# Designing an antibody Fv against archaeal translation initiation factor 5A

The target is translation initiation factor 5A from Archaea, whose residues appear without a prefix: MSQEQVEAKHFKKGSYIMIDEVPCRVVDNAKSAPGKHGHLKCKIEAIGIIDNKKRMIMKPGPAKIPSPIVDKRVGQVVSISGDTAQLMDMTTYELFETQIPDEFKSAVQEGKEVDYWVIATVKAIMGVR

The starting Fv has heavy (H:) and light (L:) chains, each numbered sequentially: VH: QVQLKESGPGLVQPSQTLSLTCTVSGFSQKIYIDNWVRQATGRGLEWMGGVIVSRITYYNSALKSRLTITRDTSKSQVFLKMHSLQSEDTATYYCARIEIREGVEGAGMDAWGQGTTVTVSS VL: DIQMTQSPASLSASLGETVTIECRASEDIDGQLAWYQQKPGKSPQLLIYNGDILETGVPSRFSGSGSGTQYSLKINSLQSEDVASYFCQHNDPRHPTFGGGTKLELK

Co-folded model of the target and the binder:
Amino acid sequence: MSQEQVEAKHFKKGSYIMIDEVPCRVVDNAKSAPGKHGHLKCKIEAIGIIDNKKRMIMKPGPAKIPSPIVDKRVGQVVSISGDTAQLMDMTTYELFETQIPDEFKSAVQEGKEVDYWVIATVKAIMGVR
Amino acid sequence: QVQLKESGPGLVQPSQTLSLTCTVSGFSQKIYIDNWVRQATGRGLEWMGGVIVSRITYYNSALKSRLTITRDTSKSQVFLKMHSLQSEDTATYYCARIEIREGVEGAGMDAWGQGTTVTVSS
Amino acid sequence: DIQMTQSPASLSASLGETVTIECRASEDIDGQLAWYQQKPGKSPQLLIYNGDILETGVPSRFSGSGSGTQYSLKINSLQSEDVASYFCQHNDPRHPTFGGGTKLELK
């Protein structure tokens, strides 16, 4: 697993965080006064990197949460089958299949280079060059 | 096992255009990159250009202005055309394939033709 | 373009010796390095890819090492069939670049 355990209080806007096993990017981390006998609480708001869905969690400041390591890569589109593209990594020569996001369906074509991310074992197209 | 064989003229005149063919036979991986590499007698290897299965072609910048590499997948052939030949273009010309293997990270030019010698007369 | 500087240009060694050939890249190539052997009158053959992975059929006396900008090919217990020229290569799909080569001869 390409993940680190990070205390809730240390996540900042732009940090990566796993919420319900979904890789997300933090958009806010609001810290609030403790309750009667509690610890500092962090309200973390994040957006799924792949699904763009908003998520929110509340955690004590010292609670550890997985933070995925994001690896940004370049691939070339070798073939397309329906909504799936076969890519070759332009550094490692690794071949794999991934879904073509709706926003890129008209731009992703055989021979095009794409930016993709490796996040928590998921490989996702993030841009077309 | 994939096999590559270069063919073309052995002797050409200066300022003419060189045309070479690489014919590929045998079993090969479905995804591959075909390259042309040349070597003047007693000298090192010079990568000239390559073509990926999807027909995207890359060239050595020093040669790009006079070099065209193309592929005919129906005939399993790769072609090199280079115009404005000079005596320093005298070399052995190789085609070489990078086979992309599923489940293996990394690659190299793992199949080479025997080479064809081209002499540019002076 | 990435430049590959290979040293030495030529090398003489005795049977049974260990030899090392160096290859330096002009920038970090993250292990994207291959080594080729070219015996006299023959085509090059892949020895090592990805910096240190031996191609199938290559004797274990060959080994690769290095990272970043500095890479080495080592031949343990030199054999007569190892007389050849050796080339390193930054194996980038867009622009493979060969080193200048090392000619290995027996003393």

All structures and binding effects described here are computed predictions, not laboratory measurements.

1. Combining H:E105->Y in CDR-H3 with L:P93->S in CDR-L3 leaves the modelled interaction about as strong as before. The tyrosine keeps the glutamate's contact with T92 and also reaches E94. The serine trades proline's packing against M90 and Y93 for hydrogen bonds to the M90 backbone. Nearby, H:I33 and L:Q32 gain packing, while the L:N91 backbone loses its hydrogen bond to Y93. Gains and losses may cancel, and the starting sequence remains the working design.

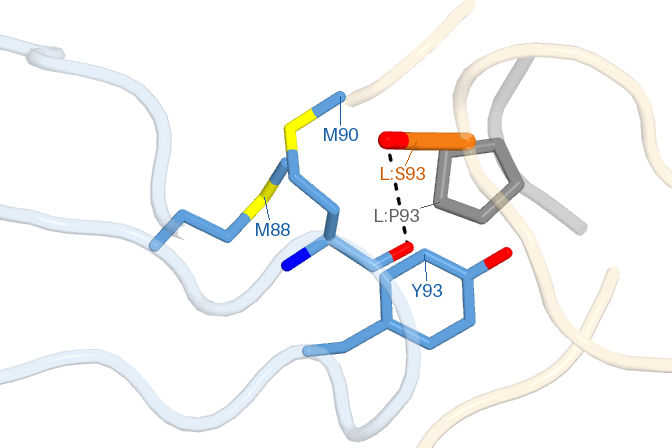
L:P93->S is shown near M88, M90 and Y93, with the old side chain gray, the new one orange and target residues blue. The close-ups each come from a single predicted structure, whose polar contacts are dashed; a bond that most other predictions lack is treated as absent in the text.

2. H:Y58->M in CDR-H2, together with H:G106->Y in CDR-H3, is computed to be unfavorable. The variant has no reliable pose, so only the old contacts offer clues. Methionine cannot reproduce the hydrogen bonds from H:Y58 to Q76 and E113. H:G106 forms a backbone hydrogen bond with T92, a close approach that a bulky ring might obstruct. Either change could be responsible.

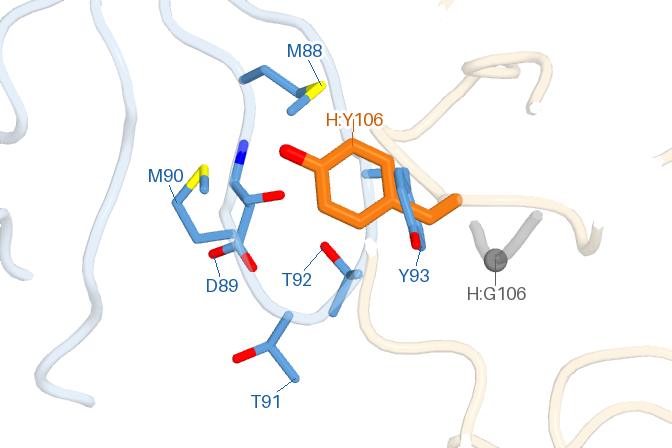
H:G106->Y is overlaid on the earlier pose, beside the target stretch from M88 to Y93.

3. Two CDR-L3 changes, L:N91->F and L:R94->Y, are expected to hurt. L:N91 packs against Y93 and hydrogen-bonds to it, while L:R94 rests on M90 and forms a salt bridge with E113. The new contacts are uncertain, but losing the amide and the positive charge plausibly outweighs any relief from no longer having an arginine near R129.

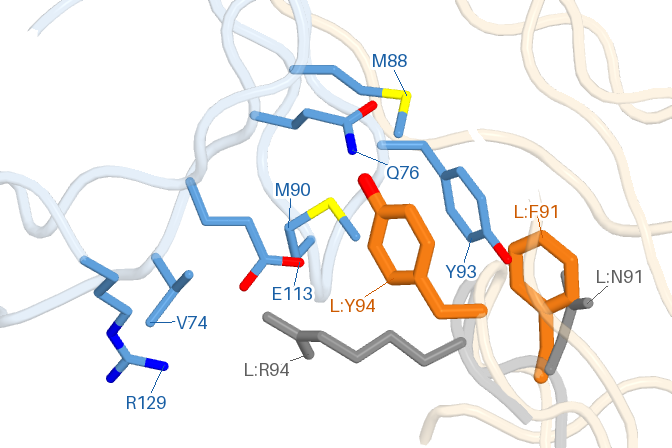
L:N91->F and L:R94->Y are placed on the earlier pose, near M90, Y93, E113 and R129.

4. With H:Y58->S and L:P93->G, the modelled interaction gets weaker. Serine keeps a hydroxyl but is probably too short to reach Q76 and E113. Glycine removes the ring that lies against M90 and Y93, and may loosen CDR-L3. Both explanations are tentative, because the variant cannot be positioned with confidence.

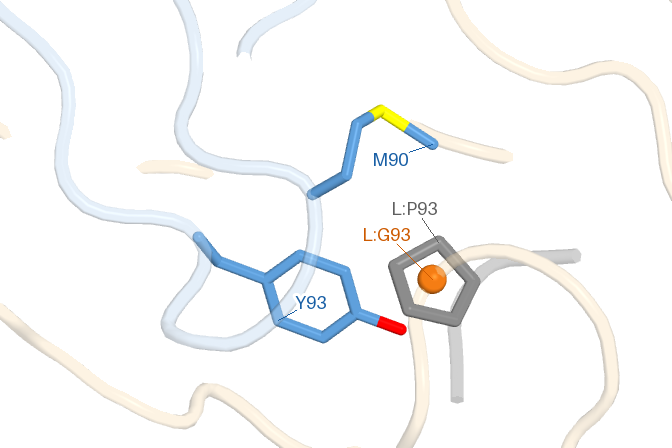
L:P93->G is shown beside M90 and Y93.

5. The pair L:P93->I and L:R94->I is computed to be unfavorable. Both original residues touch M90, so hydrophobic replacements might seem a natural match. However, isoleucine cannot form the salt bridge to E113, and adjacent branched side chains may distort the loop. No dependable pose is available to test either idea.

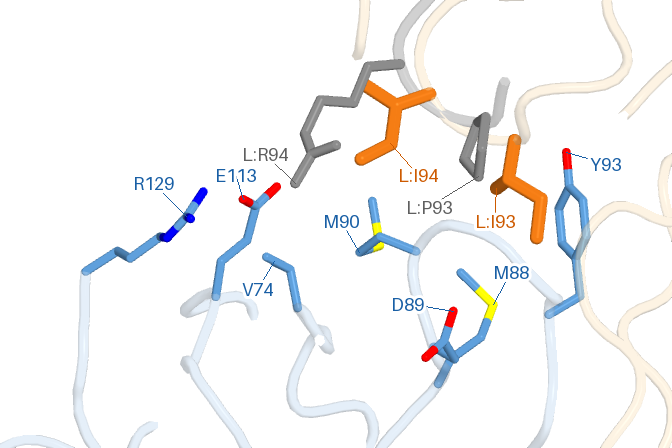
L:P93->I and L:R94->I are superimposed on the earlier pose, near M90, Y93, E113 and R129.

6. On its own, H:S54->G in CDR-H2 is expected to hurt. The serine hydrogen-bonds to Q76, on a target strand, and glycine has no side chain to do so. Although the variant's pose is unresolved, the result suggests that a small polar group is useful here, or that extra flexibility is costly.

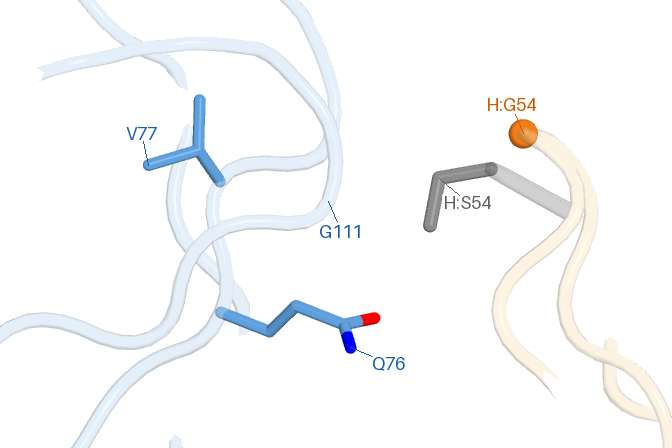
H:S54->G is laid onto the earlier pose, beside Q76, V77 and G111.

7. The modelled interaction weakens with H:Y58->L and L:P93->K, and no trustworthy pose emerges. Leucine lacks the hydroxyl that serves Q76 and E113, while lysine puts a long, charged chain where proline packs against M90 and Y93. Three unfavorable pairs now share the loss of H:Y58, though none isolates it. The working design is still the starting sequence.

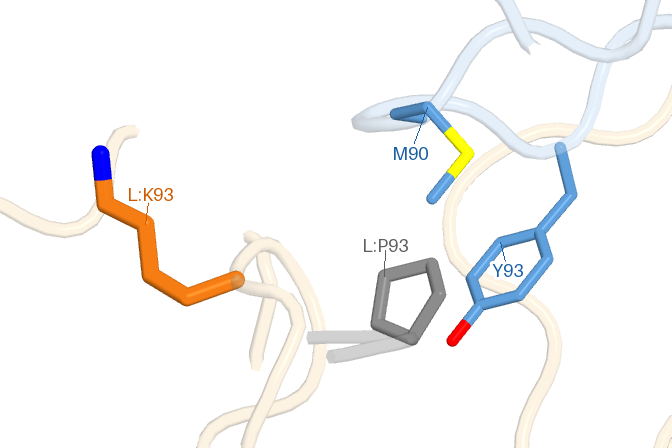
L:P93->K is overlaid on the earlier pose, next to M90 and Y93.

8. H:E105->P is computed to be favorable and joins the working design. The glutamate packs against T92, in a target loop, whereas the proline only grazes it, so direct contacts do not explain the gain. Proline restricts the backbone and may hold CDR-H3 in a suitable shape. Removing a negative charge is a less convincing reason, since tyrosine also does that in variant 1 without a net gain, albeit alongside another change.

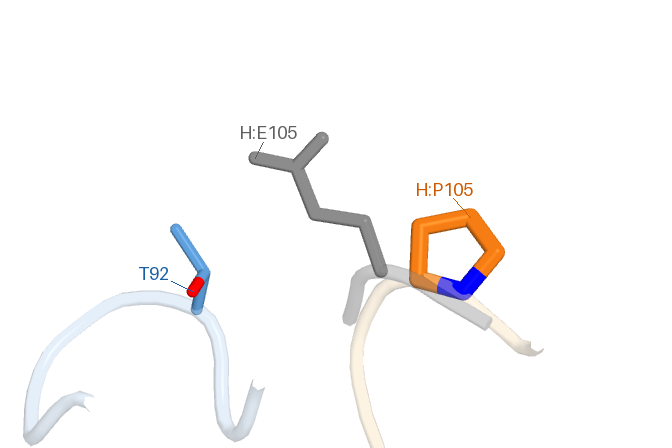
H:E105->P is shown next to T92.

9. H:S54->L, combined with L:Q32->Y in CDR-L1, makes the modelled interaction much weaker. In the current working design H:S54 has no persistent target contact, but L:Q32 packs against T91 and hydrogen-bonds to its backbone. Either larger side chain might crowd the interface. With the new pose uncertain, the loss cannot be assigned to one of them.

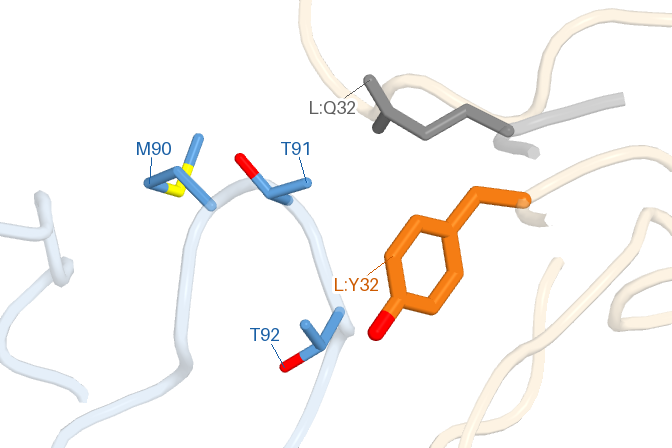
L:Q32->Y is shown beside M90, T91 and T92.

10. H:Y58->D alone is expected to hurt badly. In the working design the tyrosine makes only faint contact with Q76, M90 and E113, so lost contacts hardly account for the size of the effect. The variant has no reliable pose, but aspartate would remove the ring and bring a negative charge toward E113, which may repel it.

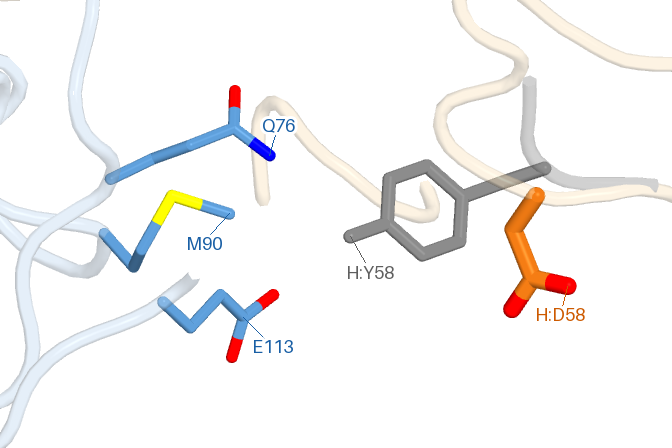
H:Y58->D is placed on the earlier pose, near Q76, M90 and E113.

11. With H:S54->T and L:P93->A, the modelled interaction gets stronger, and both changes are carried forward. Where serine had no lasting contact, threonine hydrogen-bonds to Q76 and packs against Q76, V78, E110 and G111. Its hydroxyl and methyl seem suited to this mixed polar and nonpolar patch. Alanine keeps the packing on M90 and, unlike proline, has a backbone NH to donate. Its backbone now hydrogen-bonds with the M90 backbone and with Y93.

Around them, H:I56, H:Y58 and L:Q32 gain packing on Q76, M90 and T92, respectively, while the hydrogen bonds from L:Q32 to T91 and from the L:N91 backbone to Y93 disappear. The credit belongs to the pair, as neither change is tested alone.

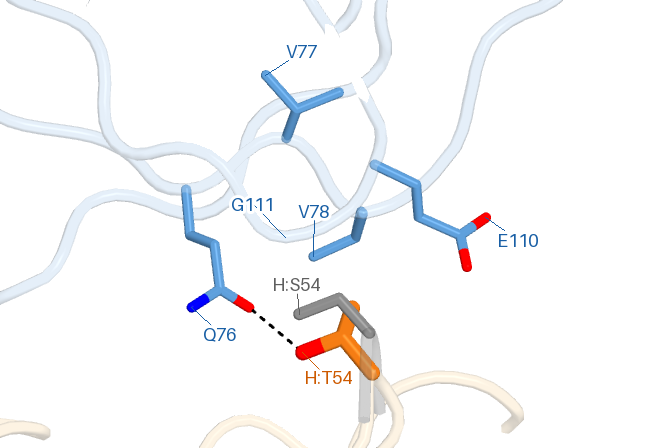
H:S54->T is shown among Q76, V77, V78, E110 and G111.

12. H:I100->P in CDR-H3 is expected to help, and it enters the working design. Proline packs against the same M88, Y93 and L95 as isoleucine, so the visible differences lie with its neighbors. H:R101 gains a backbone hydrogen bond with L95, H:E102 hydrogen-bonds to Q86, and H:P105 settles against T92. The ring probably shapes the loop to lie along the target strand while preserving the hydrophobic contact.

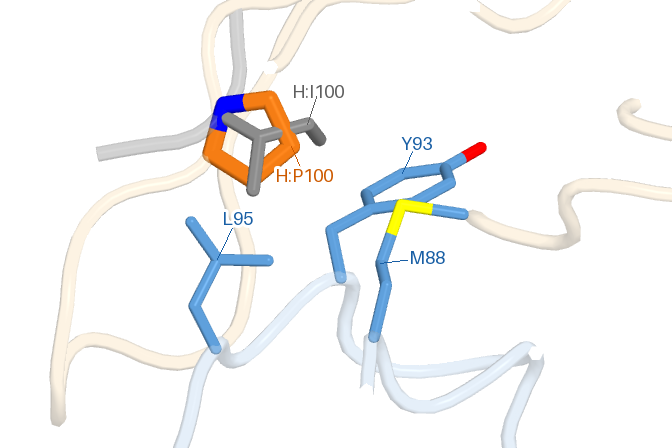
H:I100->P is shown against M88, Y93 and L95.

13. H:I31->V in CDR-H1 is computed to be neutral. Valine is one carbon smaller but still packs against V78 and L95, suggesting that either branched side chain can cover this patch. The working design keeps isoleucine.

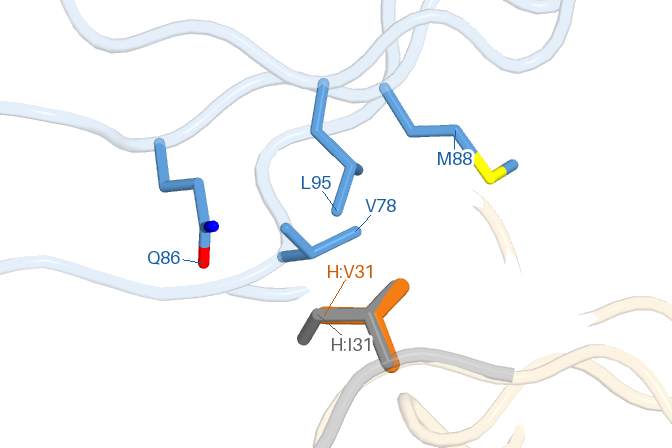
H:I31->V is shown near V78, Q86, M88 and L95.

14. H:Y58->F is computed to be unfavorable, so the tyrosine stays. The ring still packs against M90, but the hydrogen bond to E113 is gone. Because only the hydroxyl is removed, this is the clearest evidence that it contributes, and it fits the earlier results with methionine, serine, leucine and aspartate.

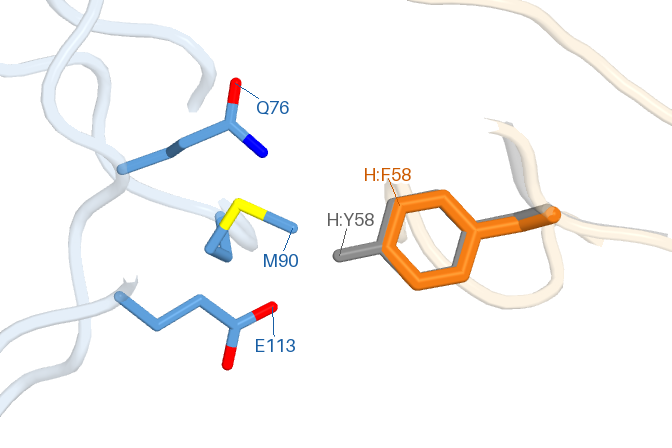
H:Y58->F is shown beside Q76, M90 and E113.

15. Pairing H:I31->V with H:I98->V in CDR-H3 makes no appreciable difference to the modelled interaction. The valines keep the isoleucines' contacts, H:V31 with V78 and L95 and H:V98 with Y93, and L:A93 gains packing on Y93. Both positions appear to tolerate slight trimming, but neither change is adopted.

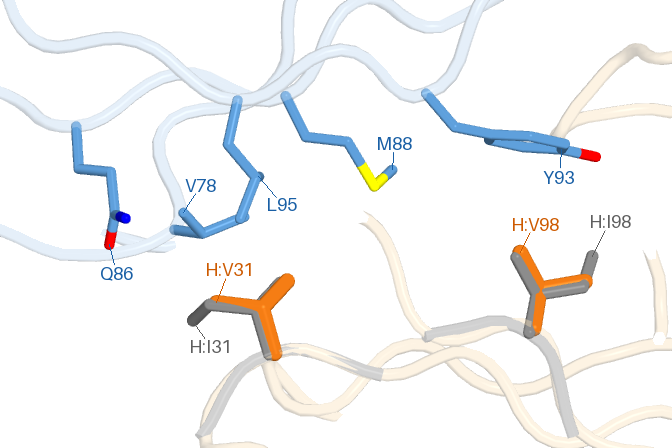
H:I31->V and H:I98->V are shown with V78, Q86, M88, Y93 and L95.

The best design overall is variant 12, which carries H:S54->T, H:I100->P, H:E105->P and L:P93->A. Its predicted binding is far better than that of the starting design, with moderate confidence in the modelled interface.

Its sequence is: VH: QVQLKESGPGLVQPSQTLSLTCTVSGFSQKIYIDNWVRQATGRGLEWMGGVIVTRITYYNSALKSRLTITRDTSKSQVFLKMHSLQSEDTATYYCARIEPREGVPGAGMDAWGQGTTVTVSS VL: DIQMTQSPASLSASLGETVTIECRASEDIDGQLAWYQQKPGKSPQLLIYNGDILETGVPSRFSGSGSGTQYSLKINSLQSEDVASYFCQHNDARHPTFGGGTKLELK

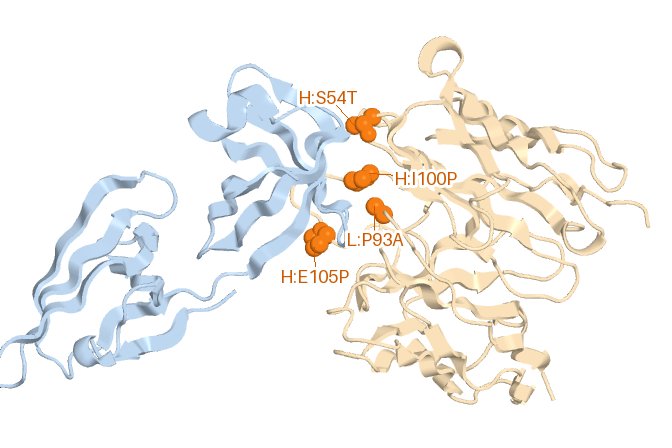
The final complex has the target in pale blue, the binder in pale orange and the changed side chains as orange spheres.

The predictions favor compact hydrophobic side chains over the target's V78, M88, Y93 and L95, supplied by H:I31, H:I33, H:I52, H:I98, H:P100 and H:A107, with valine tolerated at H:31 and H:98. They also favor prolines at H:100 and H:105, in a CDR-H3 whose backbone pairs with L95 through H:R101 and H:G103, and with T92 through H:G106. The preferred combination has a small hydroxyl-bearing threonine at H:54, facing Q76, and an alanine at L:93, against M90. E113 is best served by the hydroxyl of H:Y58 and, on less direct evidence, the positive charge of L:R94.

The predictions argue against replacing H:Y58, especially with aspartate, and against glycine at H:54. Larger or long side chains at H:54, H:106, L:32, L:91 and L:93 also warrant caution, although that evidence comes only from paired changes with uncertain poses.